# Designing a nanobody against ribosomal protein bS6

The target was bS6, a protein of the small ribosomal subunit, from a Latescibacteria bacterium. The site lay on its β-strands, where Val8, Trp44, Tyr61 and Leu90 offered hydrophobic surface among charged residues, and extended into a neighboring loop containing Ala50.

Target sequence: MQRIYEMVVVLDPQLEDEGREAAIGRIKDLLSARGGEVLSVEHWGVRRLAYEIRKRRQGYYILFFFRADGSTIPEFERNLNMDDAVLRHLIIVSEENPTAQEAA

Starting nanobody: EVQLVESGGGLVQPGGSLRLSCAASGFTSKLYVDAWFRQAPGKEREGVSGIMARVGAIYYADSVKGRFTISSDNAKNTVYLQMNSLRPEDTAVYYCARGGPRAALNFGNPKNYYWGKGTLVTVSS

Numbering is sequential along each chain and follows no antibody scheme. All structures and binding outcomes here were computed; none was measured.

In the starting model, the binder's CDR2 made backbone hydrogen bonds with the target's Arg48 and Ala50. CDR1 touched Val8, Leu90 and Ile92, while CDR3 rested on Trp44 and formed a salt bridge with Glu42. Each variant was built on and compared with the best design so far, called the template. Mutated residues always belong to the binder, and the residues they touch belong to the target.

## 1. A57L/I58V

In CDR2, Ala57 lay against Tyr61 and hydrogen-bonded to it through its backbone. Ile58 touched Arg48 and Ala50 and shared a backbone hydrogen bond with Arg48. The variant outperformed the starting design in silico and became the template.

Leu57 reached Trp44 and Arg47, Val58 added Leu49, and both hydrogen bonds survived. Leucine probably filled space that alanine had left open, although the gain cannot be assigned to either mutation alone.

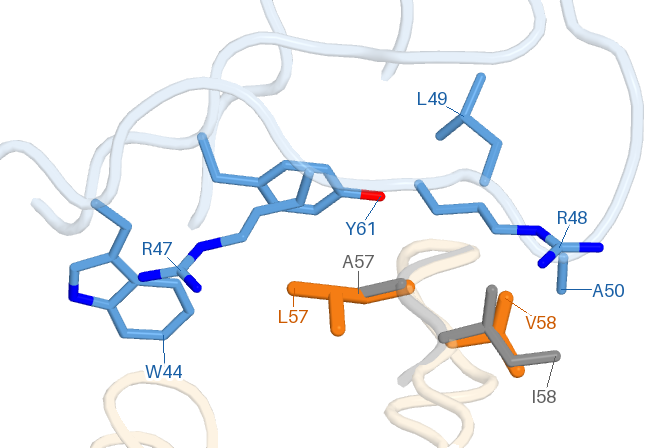
A57L/I58V with the target's Trp44, Arg47, Arg48, Leu49, Ala50 and Tyr61, showing old side chains in gray, new ones in orange and target residues in blue. The close-ups each come from a single predicted structure, whose polar contacts are dashed; the text goes by what most predictions agree on, which may be fewer bonds.

## 2. L57F

Leu57 now contacted Trp44, Arg47 and Tyr61. With phenylalanine in its place, the variant scored far below the template.

Phe57 retained Arg47, Tyr61 and the backbone hydrogen bond, but lost Trp44. A flat, rigid ring apparently could not fit where the branched leucine had.

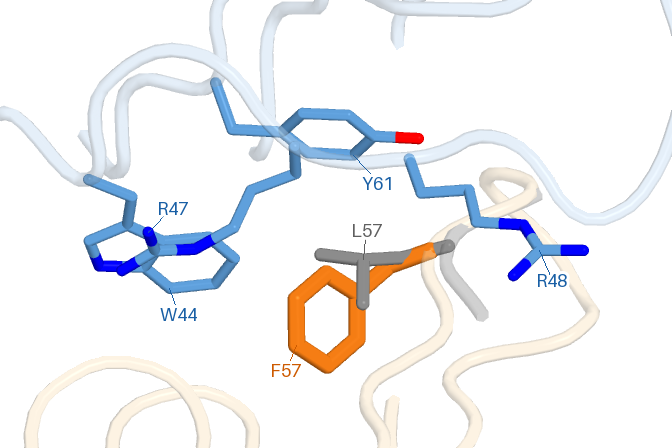
L57F beside the target's Trp44, Arg47, Arg48 and Tyr61.

## 3. S29G/L57Y

Ser29 in CDR1 only grazed Glu95, whereas Leu57 sat among Trp44, Arg47 and Tyr61. This pair of mutations was predicted to be damaging.

Gly29 made no lasting contact, and the binder's Ala53 gained a backbone hydrogen bond to Tyr51. Like phenylalanine, Tyr57 lost Trp44, suggesting again that a ring fitted poorly, though S29G may have contributed.

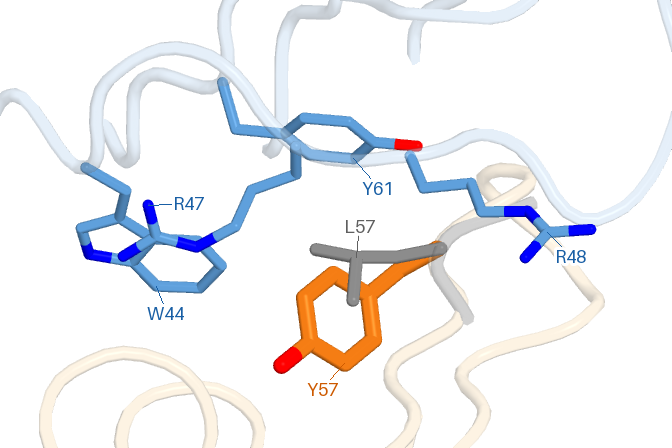
L57Y with the target's Trp44, Arg47, Arg48 and Tyr61.

## 4. R54L

Arg54 in CDR2 leaned on the hydrophobic Leu90. The leucine variant underperformed in silico.

Leu54 still touched Leu90, and the backbones of the binder's Ala53 and Gly56 gained hydrogen bonds to Tyr51, but its framework Tyr60 lost Arg48. The contacts gave no clear explanation. Arginine may suit a partly exposed position because it combines a nonpolar stem with a water-loving tip.

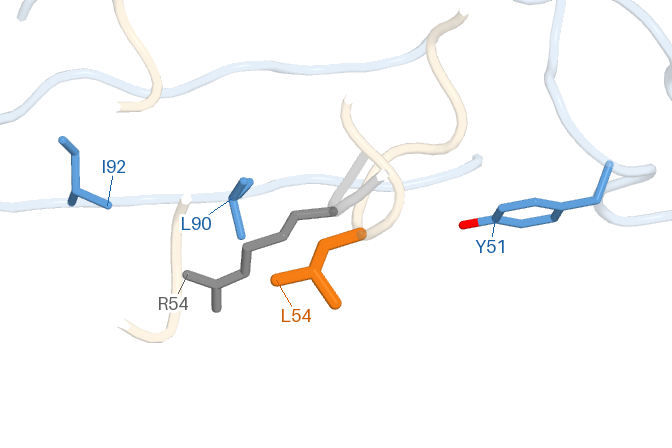
R54L near the target's Tyr51, Leu90 and Ile92.

## 5. P101Y/A104F

Pro101 and Ala104, both in CDR3, rested on Trp44. Making both aromatic gave a variant inferior to the template by the score.

Tyr101 touched Glu6, Trp44 and Leu63 and hydrogen-bonded to Glu6, while Phe104 had no stable contact with the target. The loss at 104 may have outweighed the added contacts, but this variant alone could not separate the effects.

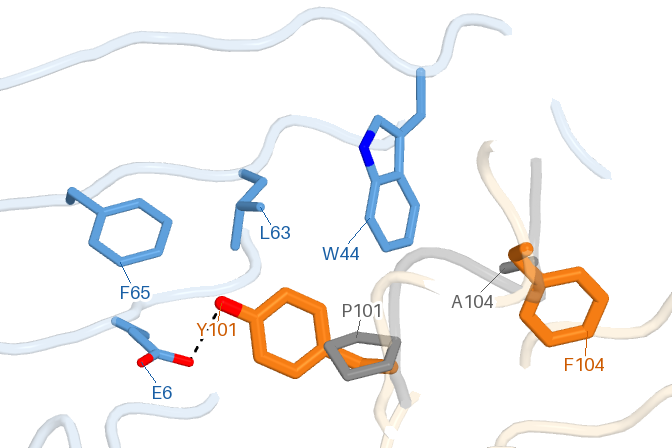
P101Y/A104F with the target's Glu6, Trp44, Leu63 and Phe65.

## 6. A104F

Here only Ala104, lying against Trp44, was replaced. The variant was expected to be a much weaker binder.

Phe104 touched Trp44 this time, so lost contact did not explain the result. Taken with the previous variant, this suggested that a bulky ring was hard to accommodate where a methyl group let the loop lie close to the tryptophan.

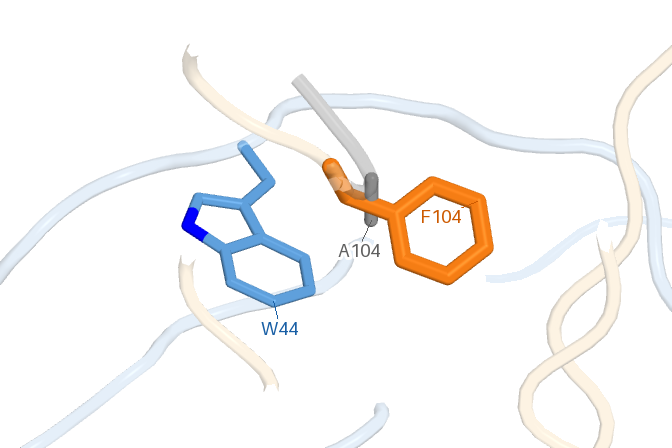
A104F next to the target's Trp44.

## 7. T28E/L57I

Thr28 in CDR1 had no consistent partner. Leu57 contacted Trp44, Arg47 and Tyr61, with a backbone hydrogen bond to the last. The double mutant scored below the template.

Glu28 brushed the like-charged Glu95, and Ile57 kept leucine's neighbors but lost the hydrogen bond. Isoleucine branches closer to the backbone and may have displaced it. Charge repulsion could also have played a part.

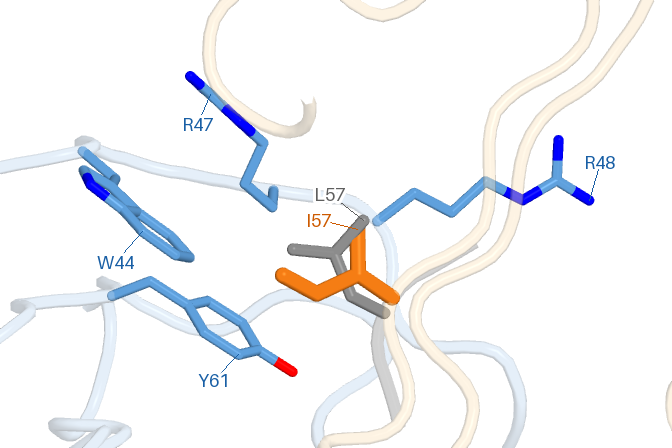
L57I among the target's Trp44, Arg47, Arg48 and Tyr61.

## 8. L31F/A53G

Leu31 in CDR1 touched Ile92, and Ala53 in CDR2 lightly met Tyr51. Together, the mutations were predicted to be severely damaging.

Phe31 spread over Glu6, Val8, Leu63, Leu90 and Ile92, while Gly53 still skimmed Tyr51. Broader contact thus did not guarantee a better prediction. The ring may have crowded the surface, or glycine may have loosened CDR2.

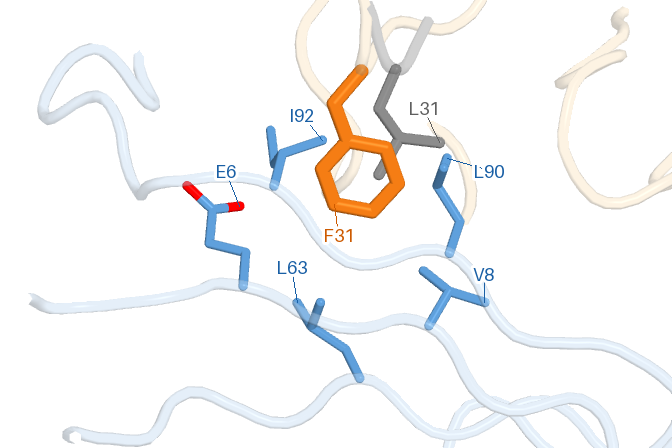
L31F with the target's Glu6, Val8, Leu63, Leu90 and Ile92.

## 9. L31S/R54K

Leu31 and Arg54 covered Ile92 and Leu90, respectively. With serine and lysine there, the variant underperformed the template in silico.

The modelled binder shifted. Ser31 met Leu90, and Lys54 only grazed Tyr51, Arg88 and Leu90. The binder's Met52 moved from Trp44 to Val8 and Leu90, its Val55 exchanged Leu90 for Val10, and its Tyr60 left Arg48. The original pair probably helped hold the binder in position, though their separate roles were unresolved.

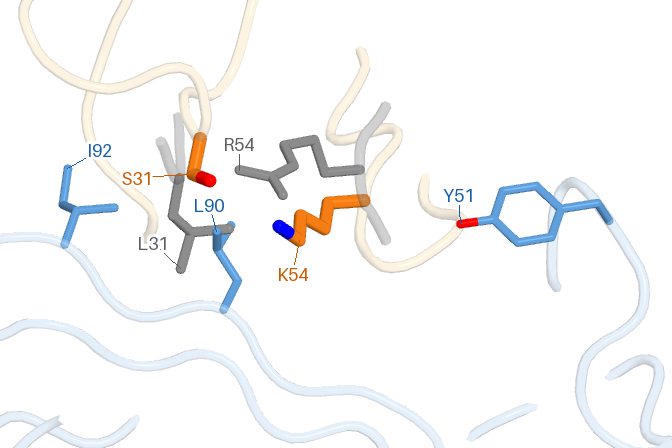
L31S/R54K with the target's Tyr51, Leu90 and Ile92, and the old binder superimposed on the new pose.

## 10. G56A

Gly56 in CDR2 shared a backbone hydrogen bond with Ala50. Adding a methyl group was predicted to be advantageous, and this variant became the template.

Ala56 preserved that bond, nestled against Tyr51 and gained a backbone hydrogen bond to Tyr61. The methyl likely filled a small gap, and alanine's lower flexibility may have steadied the loop.

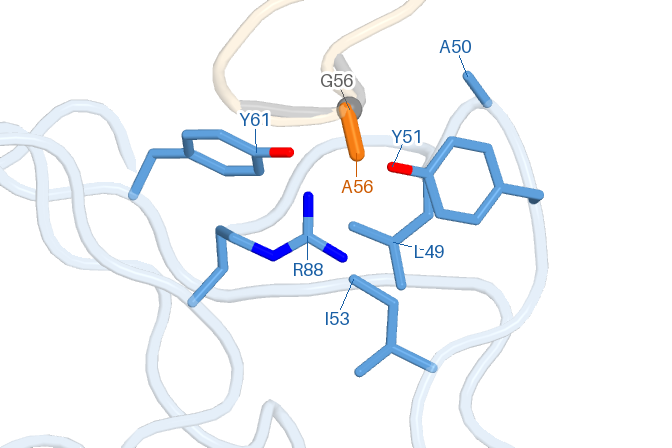
G56A amid the target's Leu49, Ala50, Tyr51, Ile53, Tyr61 and Arg88.

## 11. V58L

Val58 touched Arg48 and Ala50, with its backbone hydrogen-bonded to that of Arg48. By the score, leucine was inferior here.

Leu58 made the same contacts, so these did not account for the drop. Valine is β-branched and favors an extended backbone, which may have supported the strand-like pairing with the target.

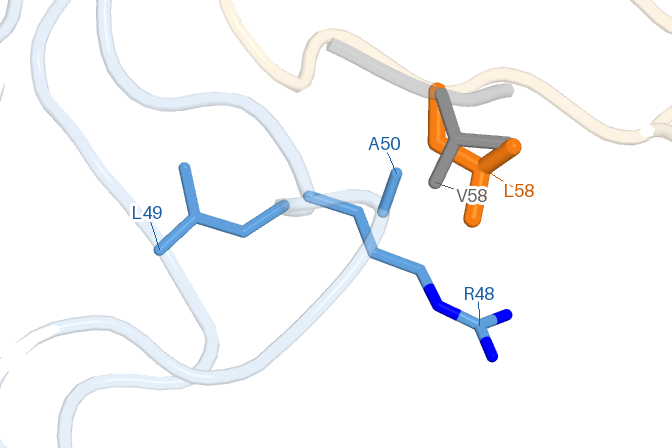
V58L alongside the target's Arg48, Leu49 and Ala50.

## 12. P101Y

Pro101, which touched Trp44, was now mutated alone. The variant scored above the template and replaced it.

Tyr101 kept Trp44, added Leu63 and Glu6, and hydrogen-bonded to Glu6. Tyrosine plausibly suited this mixed patch, with a ring for the hydrophobic residues and a hydroxyl for the carboxylate. Although the template had since gained G56A, the result pointed to A104F as the liability in variant 5.

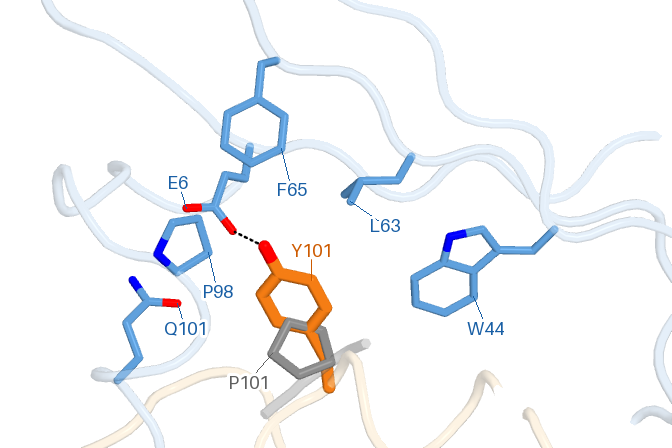
P101Y with the target's Glu6, Trp44, Leu63 and Phe65.

## 13. V55H

Val55 in CDR2 sat among Val8, Tyr61 and Leu90 and made a backbone hydrogen bond to Tyr61. The histidine variant fell far below the template in silico.

No reliable binding arrangement emerged, so new contacts could not be read. A larger, polar ring probably did not fit this hydrophobic recess.

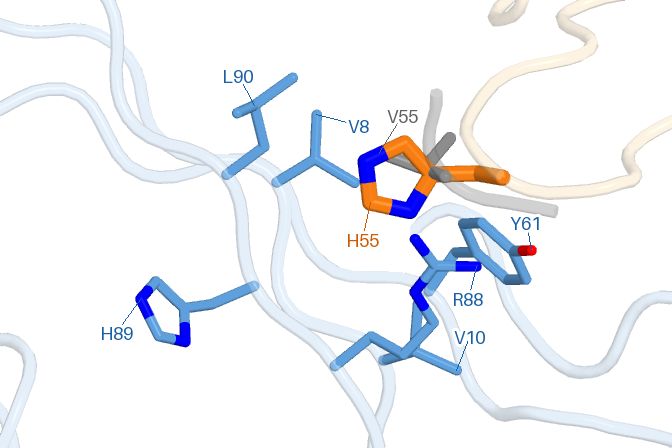
V55H near the target's Val8, Val10, Tyr61, Arg88 and Leu90.

## 14. K30R

Lys30 in CDR1 made only glancing contact with Ile92. Arginine was predicted to be tolerated, scoring about level with the template, which was retained.

Arg30 lay more fully against Ile92. The swap preserved the positive charge, and this peripheral contact seemed to matter little.

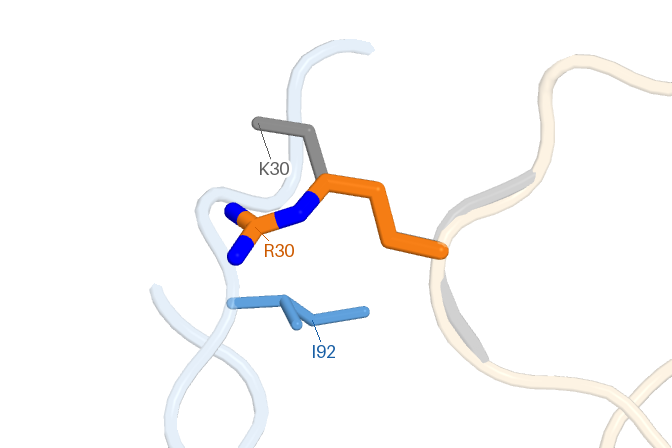
K30R beside the target's Ile92.

## 15. L31F/R54D

Leu31 contacted Leu90 and Ile92, and Arg54 also touched Leu90. The double mutant was expected to be a weaker binder.

Phe31 added Val8 and Asp54 stayed on Leu90, but the binder's Met52 lost Trp44. As in variant 8, Phe31 touched more surface without a net benefit. It was never tested alone, however, and a short, charged aspartate beside leucine could equally have been responsible.

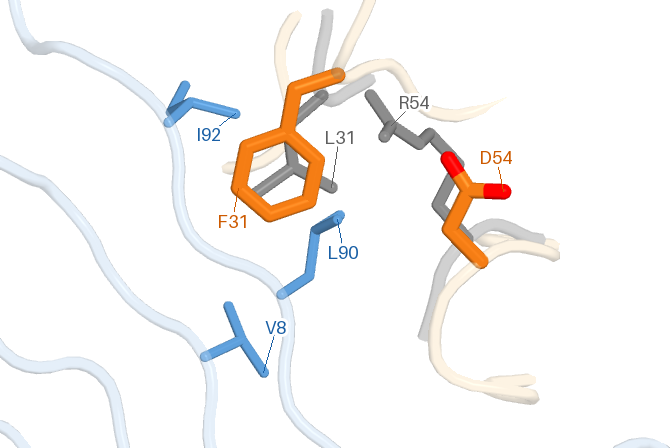
L31F/R54D with the target's Val8, Leu90 and Ile92.

## 16. S29P/V55Y

Ser29 had no persistent contact, while Val55 was tucked between Val8, Tyr61 and Leu90. This variant scored far below the template.

The prediction again failed to place the binder with confidence. Proline may have distorted CDR1, but the resemblance to V55H suggested that position 55 lacked room for a ring.

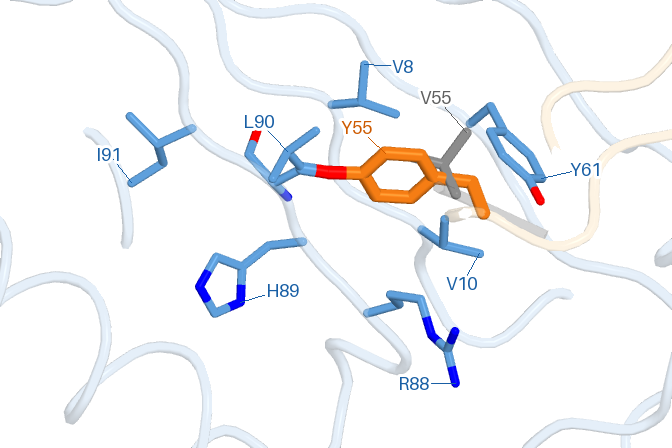
V55Y near the target's Val8, Val10, Tyr61, Arg88 and Leu90.

## 17. V58M

Val58 lay along Arg48, Leu49 and Ala50, sharing a backbone hydrogen bond with Arg48. Methionine was predicted to be strongly damaging.

Met58 kept all these contacts, although the binder's Tyr60 lost Arg48. Like leucine, methionine is longer than valine and lacks β-branching, so it may have supported the backbone pairing less well. The contacts alone did not explain the size of the drop.

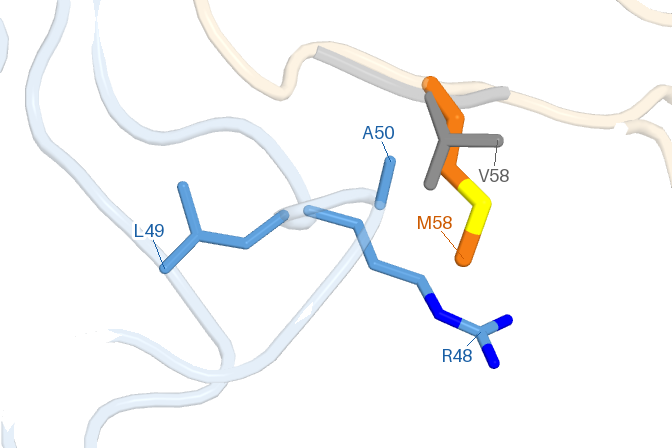
V58M alongside the target's Arg48, Leu49 and Ala50.

## The resulting design

The best design was variant 12, carrying G56A/A57L/I58V/P101Y. It scored far above the starting nanobody, and its interface was predicted with confidence.

Final nanobody: EVQLVESGGGLVQPGGSLRLSCAASGFTSKLYVDAWFRQAPGKEREGVSGIMARVALVYYADSVKGRFTISSDNAKNTVYLQMNSLRPEDTAVYYCARGGYRAALNFGNPKNYYWGKGTLVTVSS

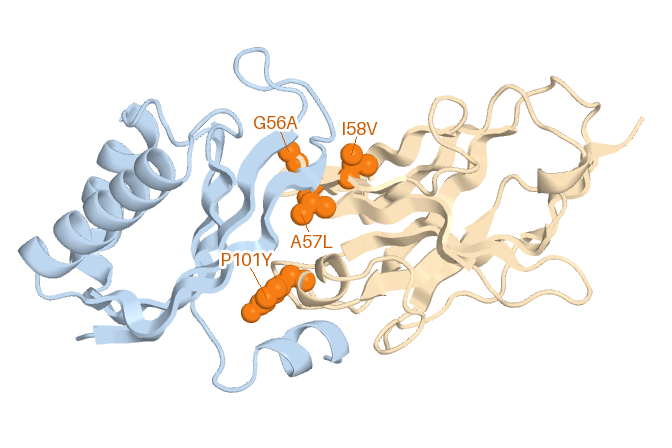
The final complex, with the target in pale blue, the binder in pale orange and side chains that differ from the start as orange spheres.

## What this target wants from a binder

The predictions favored compact aliphatic side chains along the binder's CDR2, which carried much of the interface. Val55 fitted among the target's Val8, Tyr61 and Leu90, Ala56 met Tyr51, and Leu57 reached from Tyr61 to Trp44. The β-branched Val58 lay along Arg48 to Ala50. This stretch also supplied backbone hydrogen bonds to the target's Arg48, Ala50 and Tyr61.

In CDR3, the predictions favored tyrosine at 101, where it could reach the target's Glu6 and Leu63, and a small residue at 104 against Trp44. The binder's Met52 and Leu105 on Trp44, its Tyr60 on Arg48 and its Arg102 salt bridge to Glu42 were present but never varied. Leu31 and Arg54, covering the target's Leu90 and Ile92, were best retained, though the evidence for Leu31 came only from paired mutations. Position 30 accepted lysine or arginine.

The computed results argued against rings at binder positions 55, 57 and 104, longer side chains at 58, and leucine at 54. Added bulk was favored only where it appeared to fit the local surface and leave the backbone hydrogen bonds intact.